# Mutational analysis of a minibinder against DnaJ homolog subfamily C member 24

Target, DnaJ homolog subfamily C member 24: MMAVEQMPKKDWYSILGADPSANISDLKQKYQKLILMYHPDKQSTDVPAGTVEECVQKFIEIDQAWKILGNEETKREYDLQRCEDDLRNVGPVDAQVYLEEMSWNEGDHSFYLSCRCGGKYSVSKDEAEEVSLISCDTCSLIIELLHYN

Starting binder, 83 residues: SRAEMILRAIEALLEQIERVRREFRRDLERVREVLREARRSGGEEARALRRKARRMEREALRKAQRRMNELRDAIAFLRRLLQ

Modelled complex:
């Protein structure tokens, strides 16, 4: 029985200000810089009262991130879990949409829809009746175009 | 260790899922090429090319779906072995 409410997942790379492709050496440098900045013994006397609590919280988060990302085994497990979470319930089709959900571009007579990656799906009016799968112009995502009859 | 071997296997399966996505996208690009050829054609040739494109599209989807289902099932099985 594992139906437990999950805390929002933290992105440990973001906590260290690092790219997910960073190796442990790069992560160590990020960690060391941040821990010196936020260490309780190194706090500036200019810090407003509210920011002291923020610094302590950041120090805790930075230390937690390093516990995961600073060891090759735990980092590998974390990276795999991130990949599995990103791919969970993934099929070849990201979404099914009706043509009415797409926007019309009068200038080029096409339907379009924003992709969650920042790119877009587009299909000309003529092609809309001939295809049922539209690929994003930027990433590998694909949507299925549904029609009412 | 056993756990490390299982995690490496999961990683390999995740990489195969991404390869399936790229192959699916390439298959759909070929479908679009056939449709562009149909636009340059007329009459019965254009209709035949459109039928071909629909077949290619259905085959590409079926292939991708089947392979992804197999990969997701394999990953789920391996994850249970870690628990």
């Amino acid at each position: 029985m594992m139906a437990v409410e999950q805390m929002p997942k933290k992105d440990w790379y973001s906590i260290l200000g690092a790219d997910p492709s960073a190796n442990i050496s790069d992560l160590k440098q990020k960690y060391q810089k941040l821990i010196l900045m936020y260490h309780p013994d190194k706090q500036s006397t200019d810090v407003p009262a509210g920011t002291v609590e923020e610094c302590v919280q950041k120090f805790i988060e930075i230390d937690q991130a390093w516990k995961i990302l600073g060891n090759e085994e735990t980092k590998r497990e974390y990276d795999l879990q991130r990949c599995e979470d990103d791919l969970r319930n993934v099929g070849p089709v990201d979404a099914q949409v009706y043509l009415e959900e797409m926007s019309w571009n009068e200038g080029d007579h096409s339907f379009y829809l924003s992709c969650r990656c920042g790119g877009k799906y587009s299909v000309s009016k003529d092609e809309a009746e001939e295809v049922s799968l539209i690929s994003c112009d930027t990433c590998s995502l694909i949507i299925e175009l549904l029609h009412y009859n | 260790s056993r756990a490390e071997m299982i995690l490496r296997a999961i990683e390999a399966l995740l990489e195969q899922i991404e390869r399936v996505r790229r192959e699916f996208r390439r298959d759909l690009e070929r479908v679009r090429e056939v449709l562009r050829e149909a636009r340059r054609s007329g009459g019965e040739e254009a209709r035949a090319l459109r039928r071909k494109a629909r077949r290619m599209e259905r085959e590409a989807l079926r292939k991708a779906q089947r392979r992804m289902n197999e990969l997701r099932d394999a990953i789920a099985f391996l994850r249970r072995l870690l628990q």

The binder's two helices lay across a site comprising a target helix (Leu80 to Leu87), the following loop (Gly91, Pro92), and a stretch of helix, strand and loop from Glu127 to Ile142. All structures and binding effects below were predicted, and experiments might show otherwise. Each mutant was compared with its parent, the best design at that point.

## 1. R79F

The binder was altered by R79F, and its predicted grip on the target tightened. Arg79, in helix 2, had formed a salt bridge with target Glu84, whereas Phe79 rested against target Leu80. Covering this hydrophobic side chain was probably worth more than the ion pair. The mutation was carried forward.

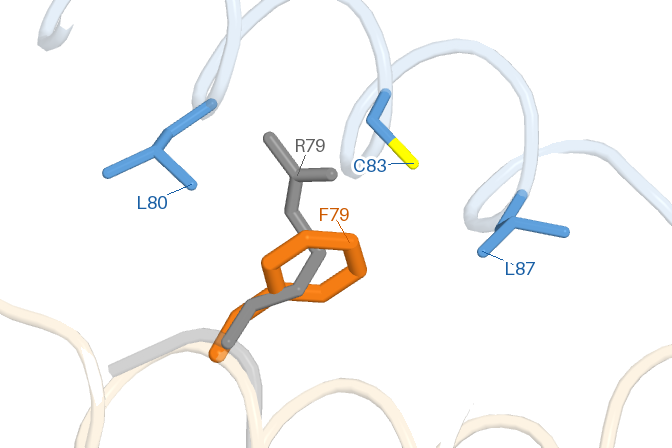
R79F with the old binder laid onto the new pose, showing the old side chain in gray, the new in orange, and target Leu80, Cys83 and Leu87 in blue. Only one of the repeated predictions is pictured each time, with dashes for its possible hydrogen bonds; a bond that most other predictions lack is treated as absent in the text.

## 2. F24L/L35T

Against the parent, F24L/L35T was predicted to bind more weakly. In helix 1, Phe24 had touched target Pro92, Leu133 and Ile142, but Leu24 reached only Ile142. Thr35 still met target Glu130. Poorer filling of the hydrophobic patch was a plausible cause, although neither mutation was tested alone. Both were dropped.

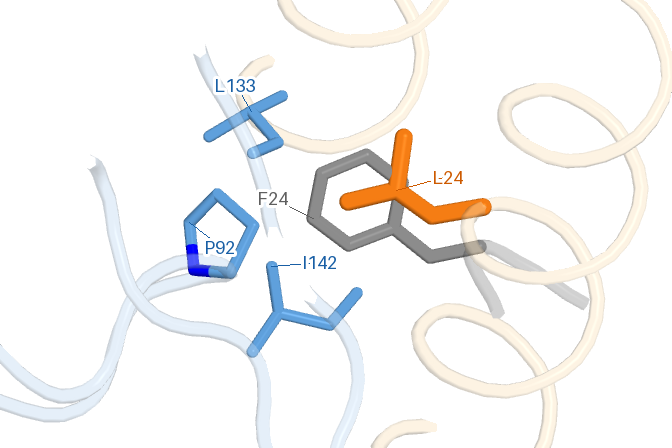
F24L beside target Pro92, Leu133 and Ile142.

## 3. E57N

Modelled with the target, E57N appeared to be a far weaker binder. Glu57, in helix 2, had hydrogen-bonded to target Ser132 and to the strand backbone at Ser132 and Leu133. The shorter, neutral asparagine may have lacked the necessary reach or charge, but the mutant could not be placed reliably, so the cause remained uncertain. Glu57 was retained.

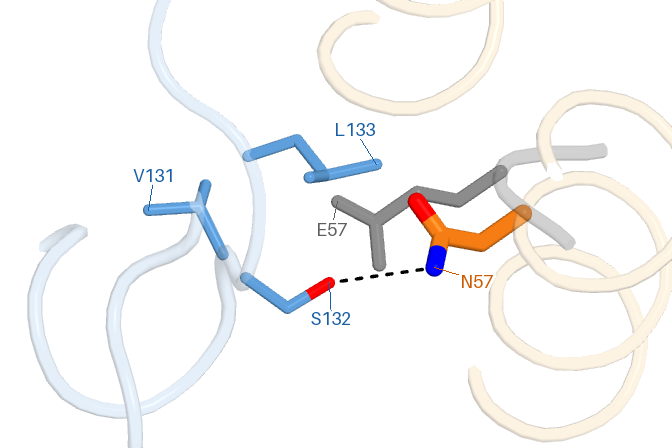
E57N beside target Val131, Ser132 and Leu133.

## 4. M68W/R72W

M68W/R72W was expected to bind about as tightly as the parent. In helix 2, Trp68 covered target Gly91 and Pro92 as methionine had, while position 72 kept target Leu87 and traded Val90 for Glu84. Binder Leu61 and Ile75 lost packing, possibly offsetting any benefit from the larger rings. The pair was not adopted.

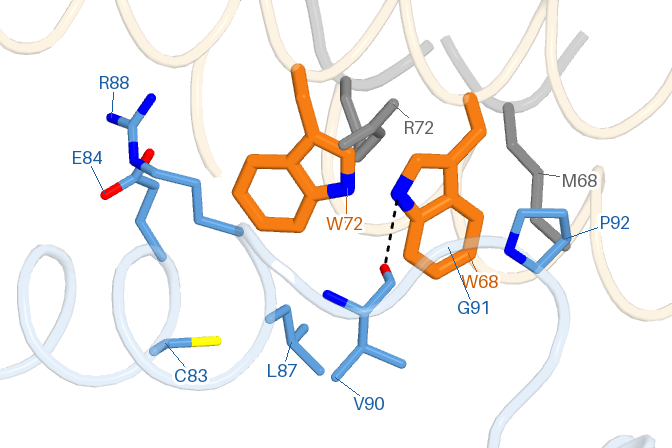
M68W/R72W beside target Glu84, Leu87, Val90, Gly91 and Pro92.

## 5. R25K

Introducing R25K strengthened the binder's computed hold. In the parent, Arg25 of helix 1 had hydrogen-bonded to the backbone of target Cys139. Lys25 also bonded to the Cys136 backbone and lay against Ser135. Its compact ammonium group may have suited this loop's carbonyls, although arginine had made the same contacts in the starting design. R25K joined R79F in the parent.

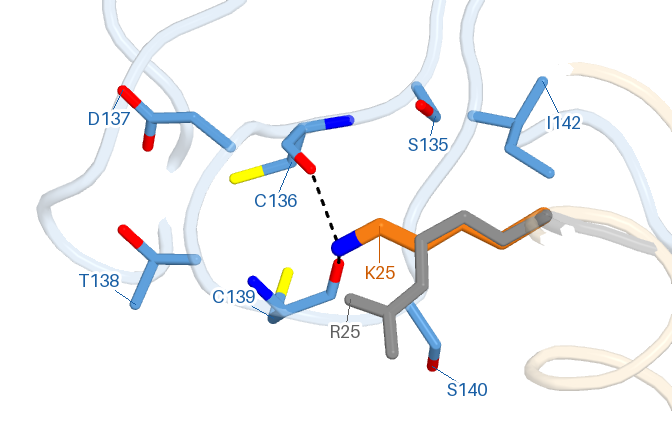
R25K beside target Ser135, Cys136 and Cys139.

## 6. L82W

Relative to the parent, L82W was equivalent in predicted affinity. Neither side chain, near the end of helix 2, engaged the target consistently, so the added bulk apparently had nothing to cover. Leu82 stayed.

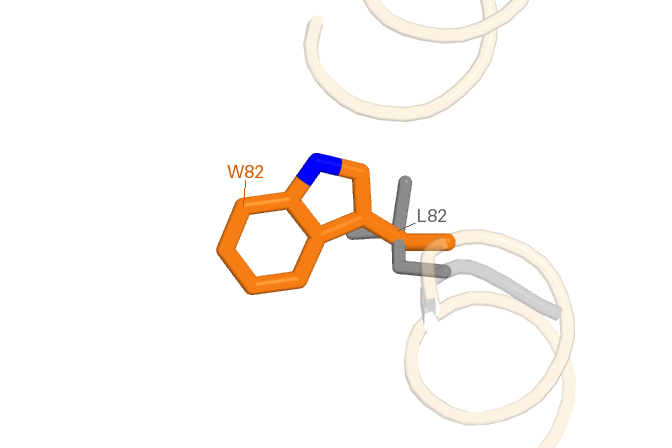
L82W with the old binder laid onto the new pose and no target residue close enough to draw.

## 7. R72L

In the modelled complex, R72L seemed no different as a binder. Arg72 had touched target Leu87 and hydrogen-bonded to the Val90 backbone. Leu72 made nonpolar contact with both residues, which perhaps compensated for the lost bond. The parent was unchanged.

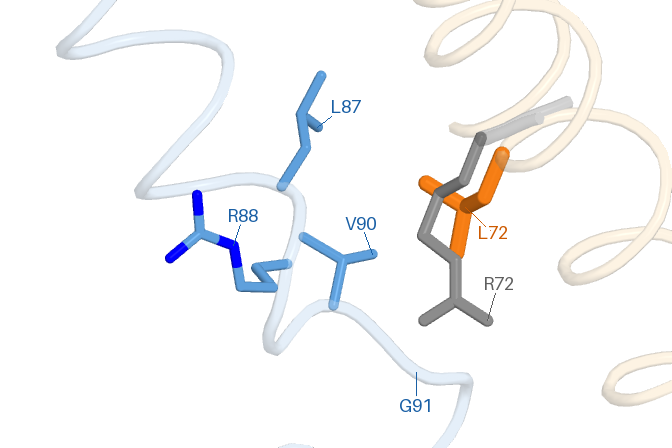
R72L beside target Leu87, Arg88, Val90 and Gly91.

## 8. M68W/R72L

M68W/R72L was expected to bind more tightly than the parent. Trp68 kept methionine's contacts with target Gly91 and Pro92, and added packing against Leu87 and a hydrogen bond to its backbone. Leu72 gave up arginine's bond to target Val90, settled against Glu84, Leu87 and Arg88, and hydrogen-bonded through its own backbone to Arg88. Farther away, binder Glu4 gained a salt bridge with target Arg76.

Because R72L alone had been neutral, the gain required Trp68, whose indole offers both a broad face and a hydrogen-bond donor. Yet M68W/R72W had been neutral on an earlier parent, suggesting that Trp68 benefited from a smaller neighbour. Both mutations were carried forward.

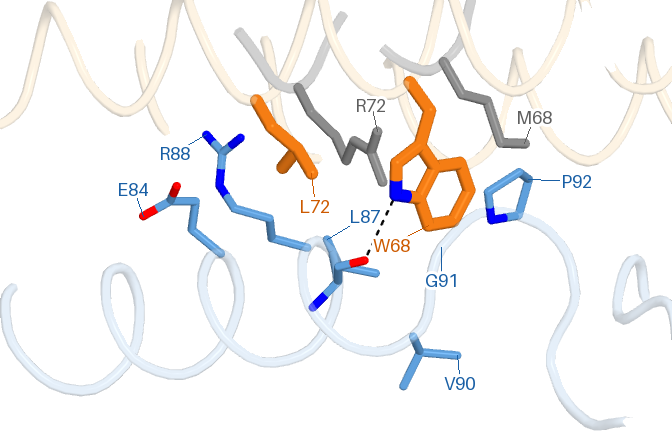
M68W/R72L beside target Glu84, Leu87, Arg88, Gly91 and Pro92.

## 9. A64N

The A64N mutation left the predicted grip as it was. Ala64, in helix 2, had touched target Pro92, while Asn64 found no lasting partner. The small contact seemed dispensable, perhaps because other binder residues also covered the proline. Ala64 was kept.

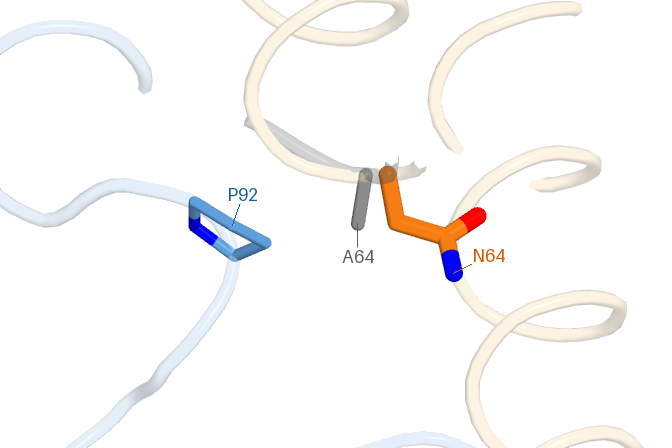
A64N beside target Pro92.

## 10. Q16A

Set against the parent, Q16A was equivalent in computed binding. Neither glutamine nor alanine at this helix 1 position made persistent contact with the target, and both suit a helix. The mutation was not adopted.

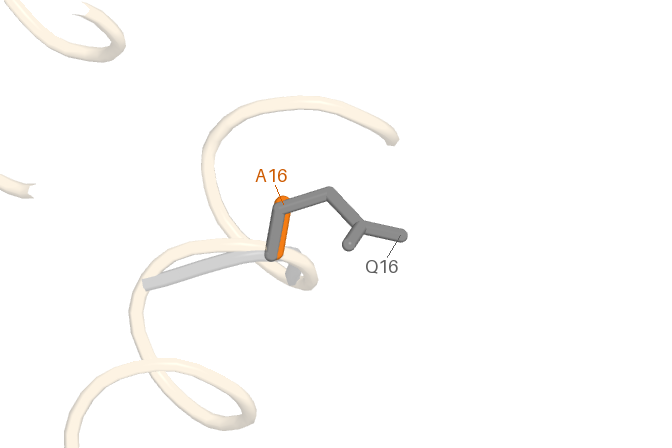
Q16A, with no target residue near enough to draw.

## 11. L14V

The modelled L14V mutant appeared to bind much like the parent. Valine preserved leucine's contact from helix 1 to target Cys83, which apparently sufficed even though binder Leu7 parted from target Leu80. Leu14 remained.

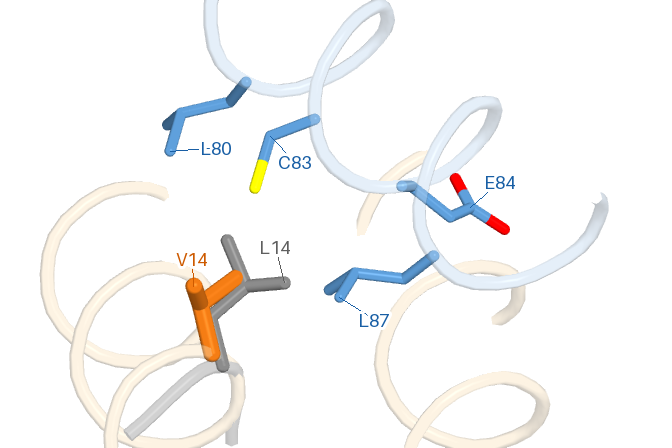
L14V beside target Leu80, Cys83, Glu84 and Leu87.

## 12. L14V/F24Y

L14V/F24Y was expected to bind more weakly than the parent. Val14 still met target Cys83, while Tyr24 kept target Pro92 and Ile142 but lost Leu133. Since L14V alone had been neutral, F24Y was the likely cause, its hydroxyl perhaps fitting poorly into a nonpolar patch. Leu24 had likewise failed to reach Leu133. The pair was dropped.

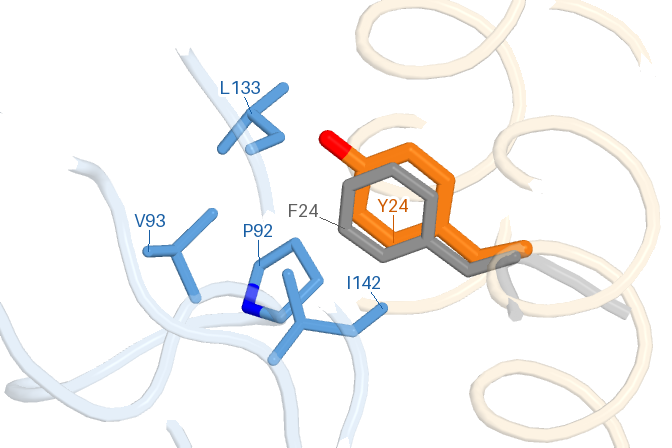
F24Y beside target Pro92, Val93, Leu133 and Ile142.

## 13. R39G

Altering the binder by R39G left its computed hold about the same. Arg39, in helix 1, had only grazed target Glu127, and glycine made no stable contact, so there was probably little to lose. The parent kept Arg39.

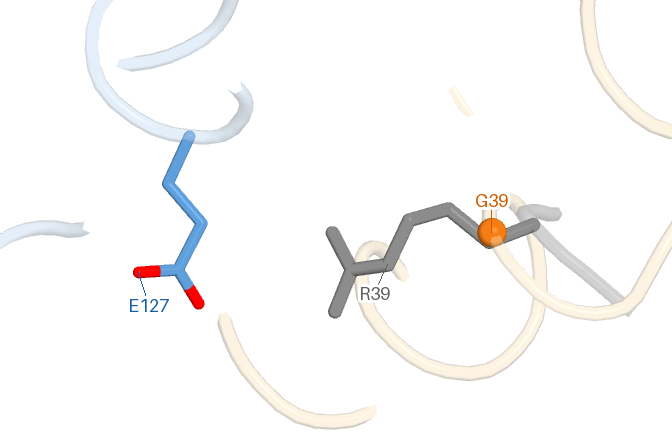
R39G beside target Glu127.

## 14. R32H

R32H matched the parent in predicted affinity. Arg32, in helix 1, had formed a salt bridge with target Glu127. His32 instead touched target Val131 and Ile134 and hydrogen-bonded to the Leu133 backbone. Binder Arg36 took over the salt bridge, while binder Glu57 lost its bonds to the strand backbone. These changes seemingly balanced, and Arg32 was retained.

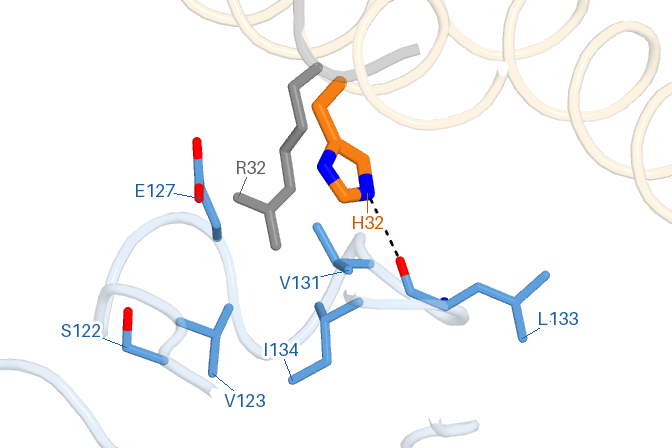
R32H beside target Glu127, Val131, Leu133 and Ile134.

## 15. L35M

As modelled, L35M seemed neither a stronger nor a weaker binder. Leu35 had rested on target Glu130, and the longer methionine also reached Glu127 and Val131. This largely acidic surface may have offered little reward for extra nonpolar contact. The mutation was set aside.

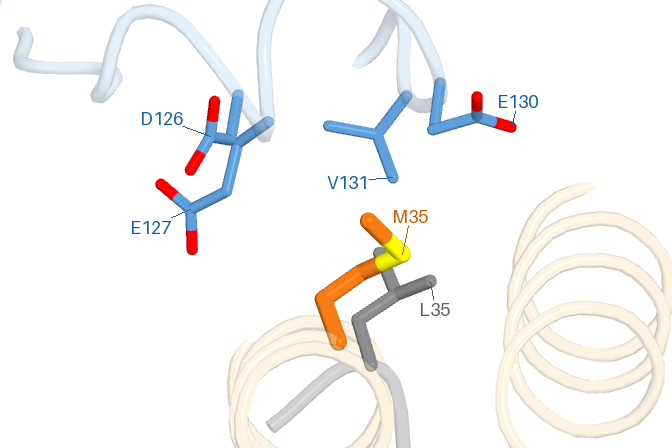
L35M beside target Glu127, Glu130 and Val131.

## 16. L14Y

L14Y was expected to bind about as tightly as the parent. Where leucine had touched only target Cys83, tyrosine also met Leu80, Glu84 and Leu87 and hydrogen-bonded to the backbone of Leu80 and Glu84. Binder Glu18 lost its bond to target Ser140, but the contacts did not clearly explain the absence of a gain. Leu14 was kept.

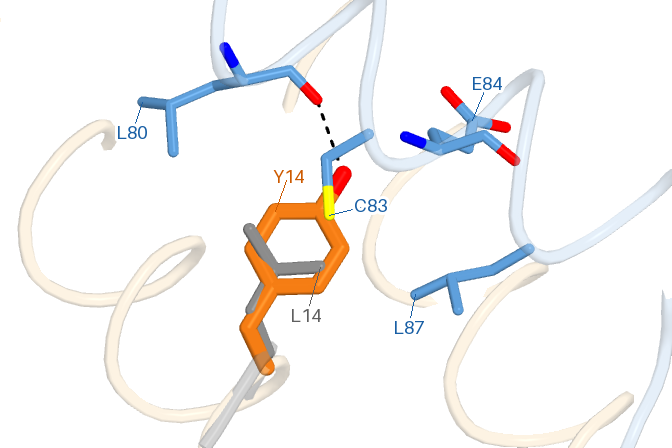
L14Y beside target Leu80, Cys83, Glu84 and Leu87.

## The best design and the target's preferences

The best design was R25K/M68W/R72L/R79F, predicted to bind far more strongly than the starting binder.

Final sequence: SRAEMILRAIEALLEQIERVRREFKRDLERVREVLREARRSGGEEARALRRKARRMEREALRKAQRRWNELLDAIAFLFRLLQ

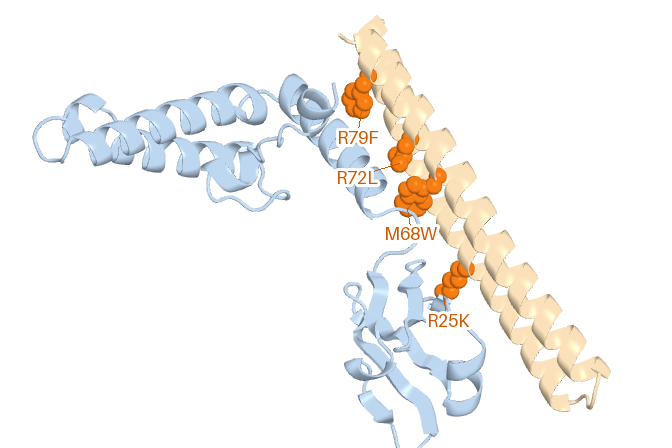
The final complex, with the target pale blue, the binder pale orange and the side chains that differ from the start as orange spheres.

Along the target's helix and adjoining loop, the predictions favored hydrophobic binder side chains: phenylalanine at 79 against Leu80, and tryptophan at 68 paired with leucine at 72 around Leu87. Across the rest of the site they favored phenylalanine at 24 over target Pro92, Leu133 and Ile142, lysine at 25 against the backbone of the cysteine-bearing loop, and glutamate at 57 beside target Ser132 and Leu133.

They argued most strongly against asparagine at 57 and, on the evidence of double mutants, against a smaller or more polar side chain at 24. Binder positions 14, 16, 32, 35, 39, 64 and 82 tolerated the single mutations tried without benefiting from them, and additional contacts alone did not ensure tighter predicted binding.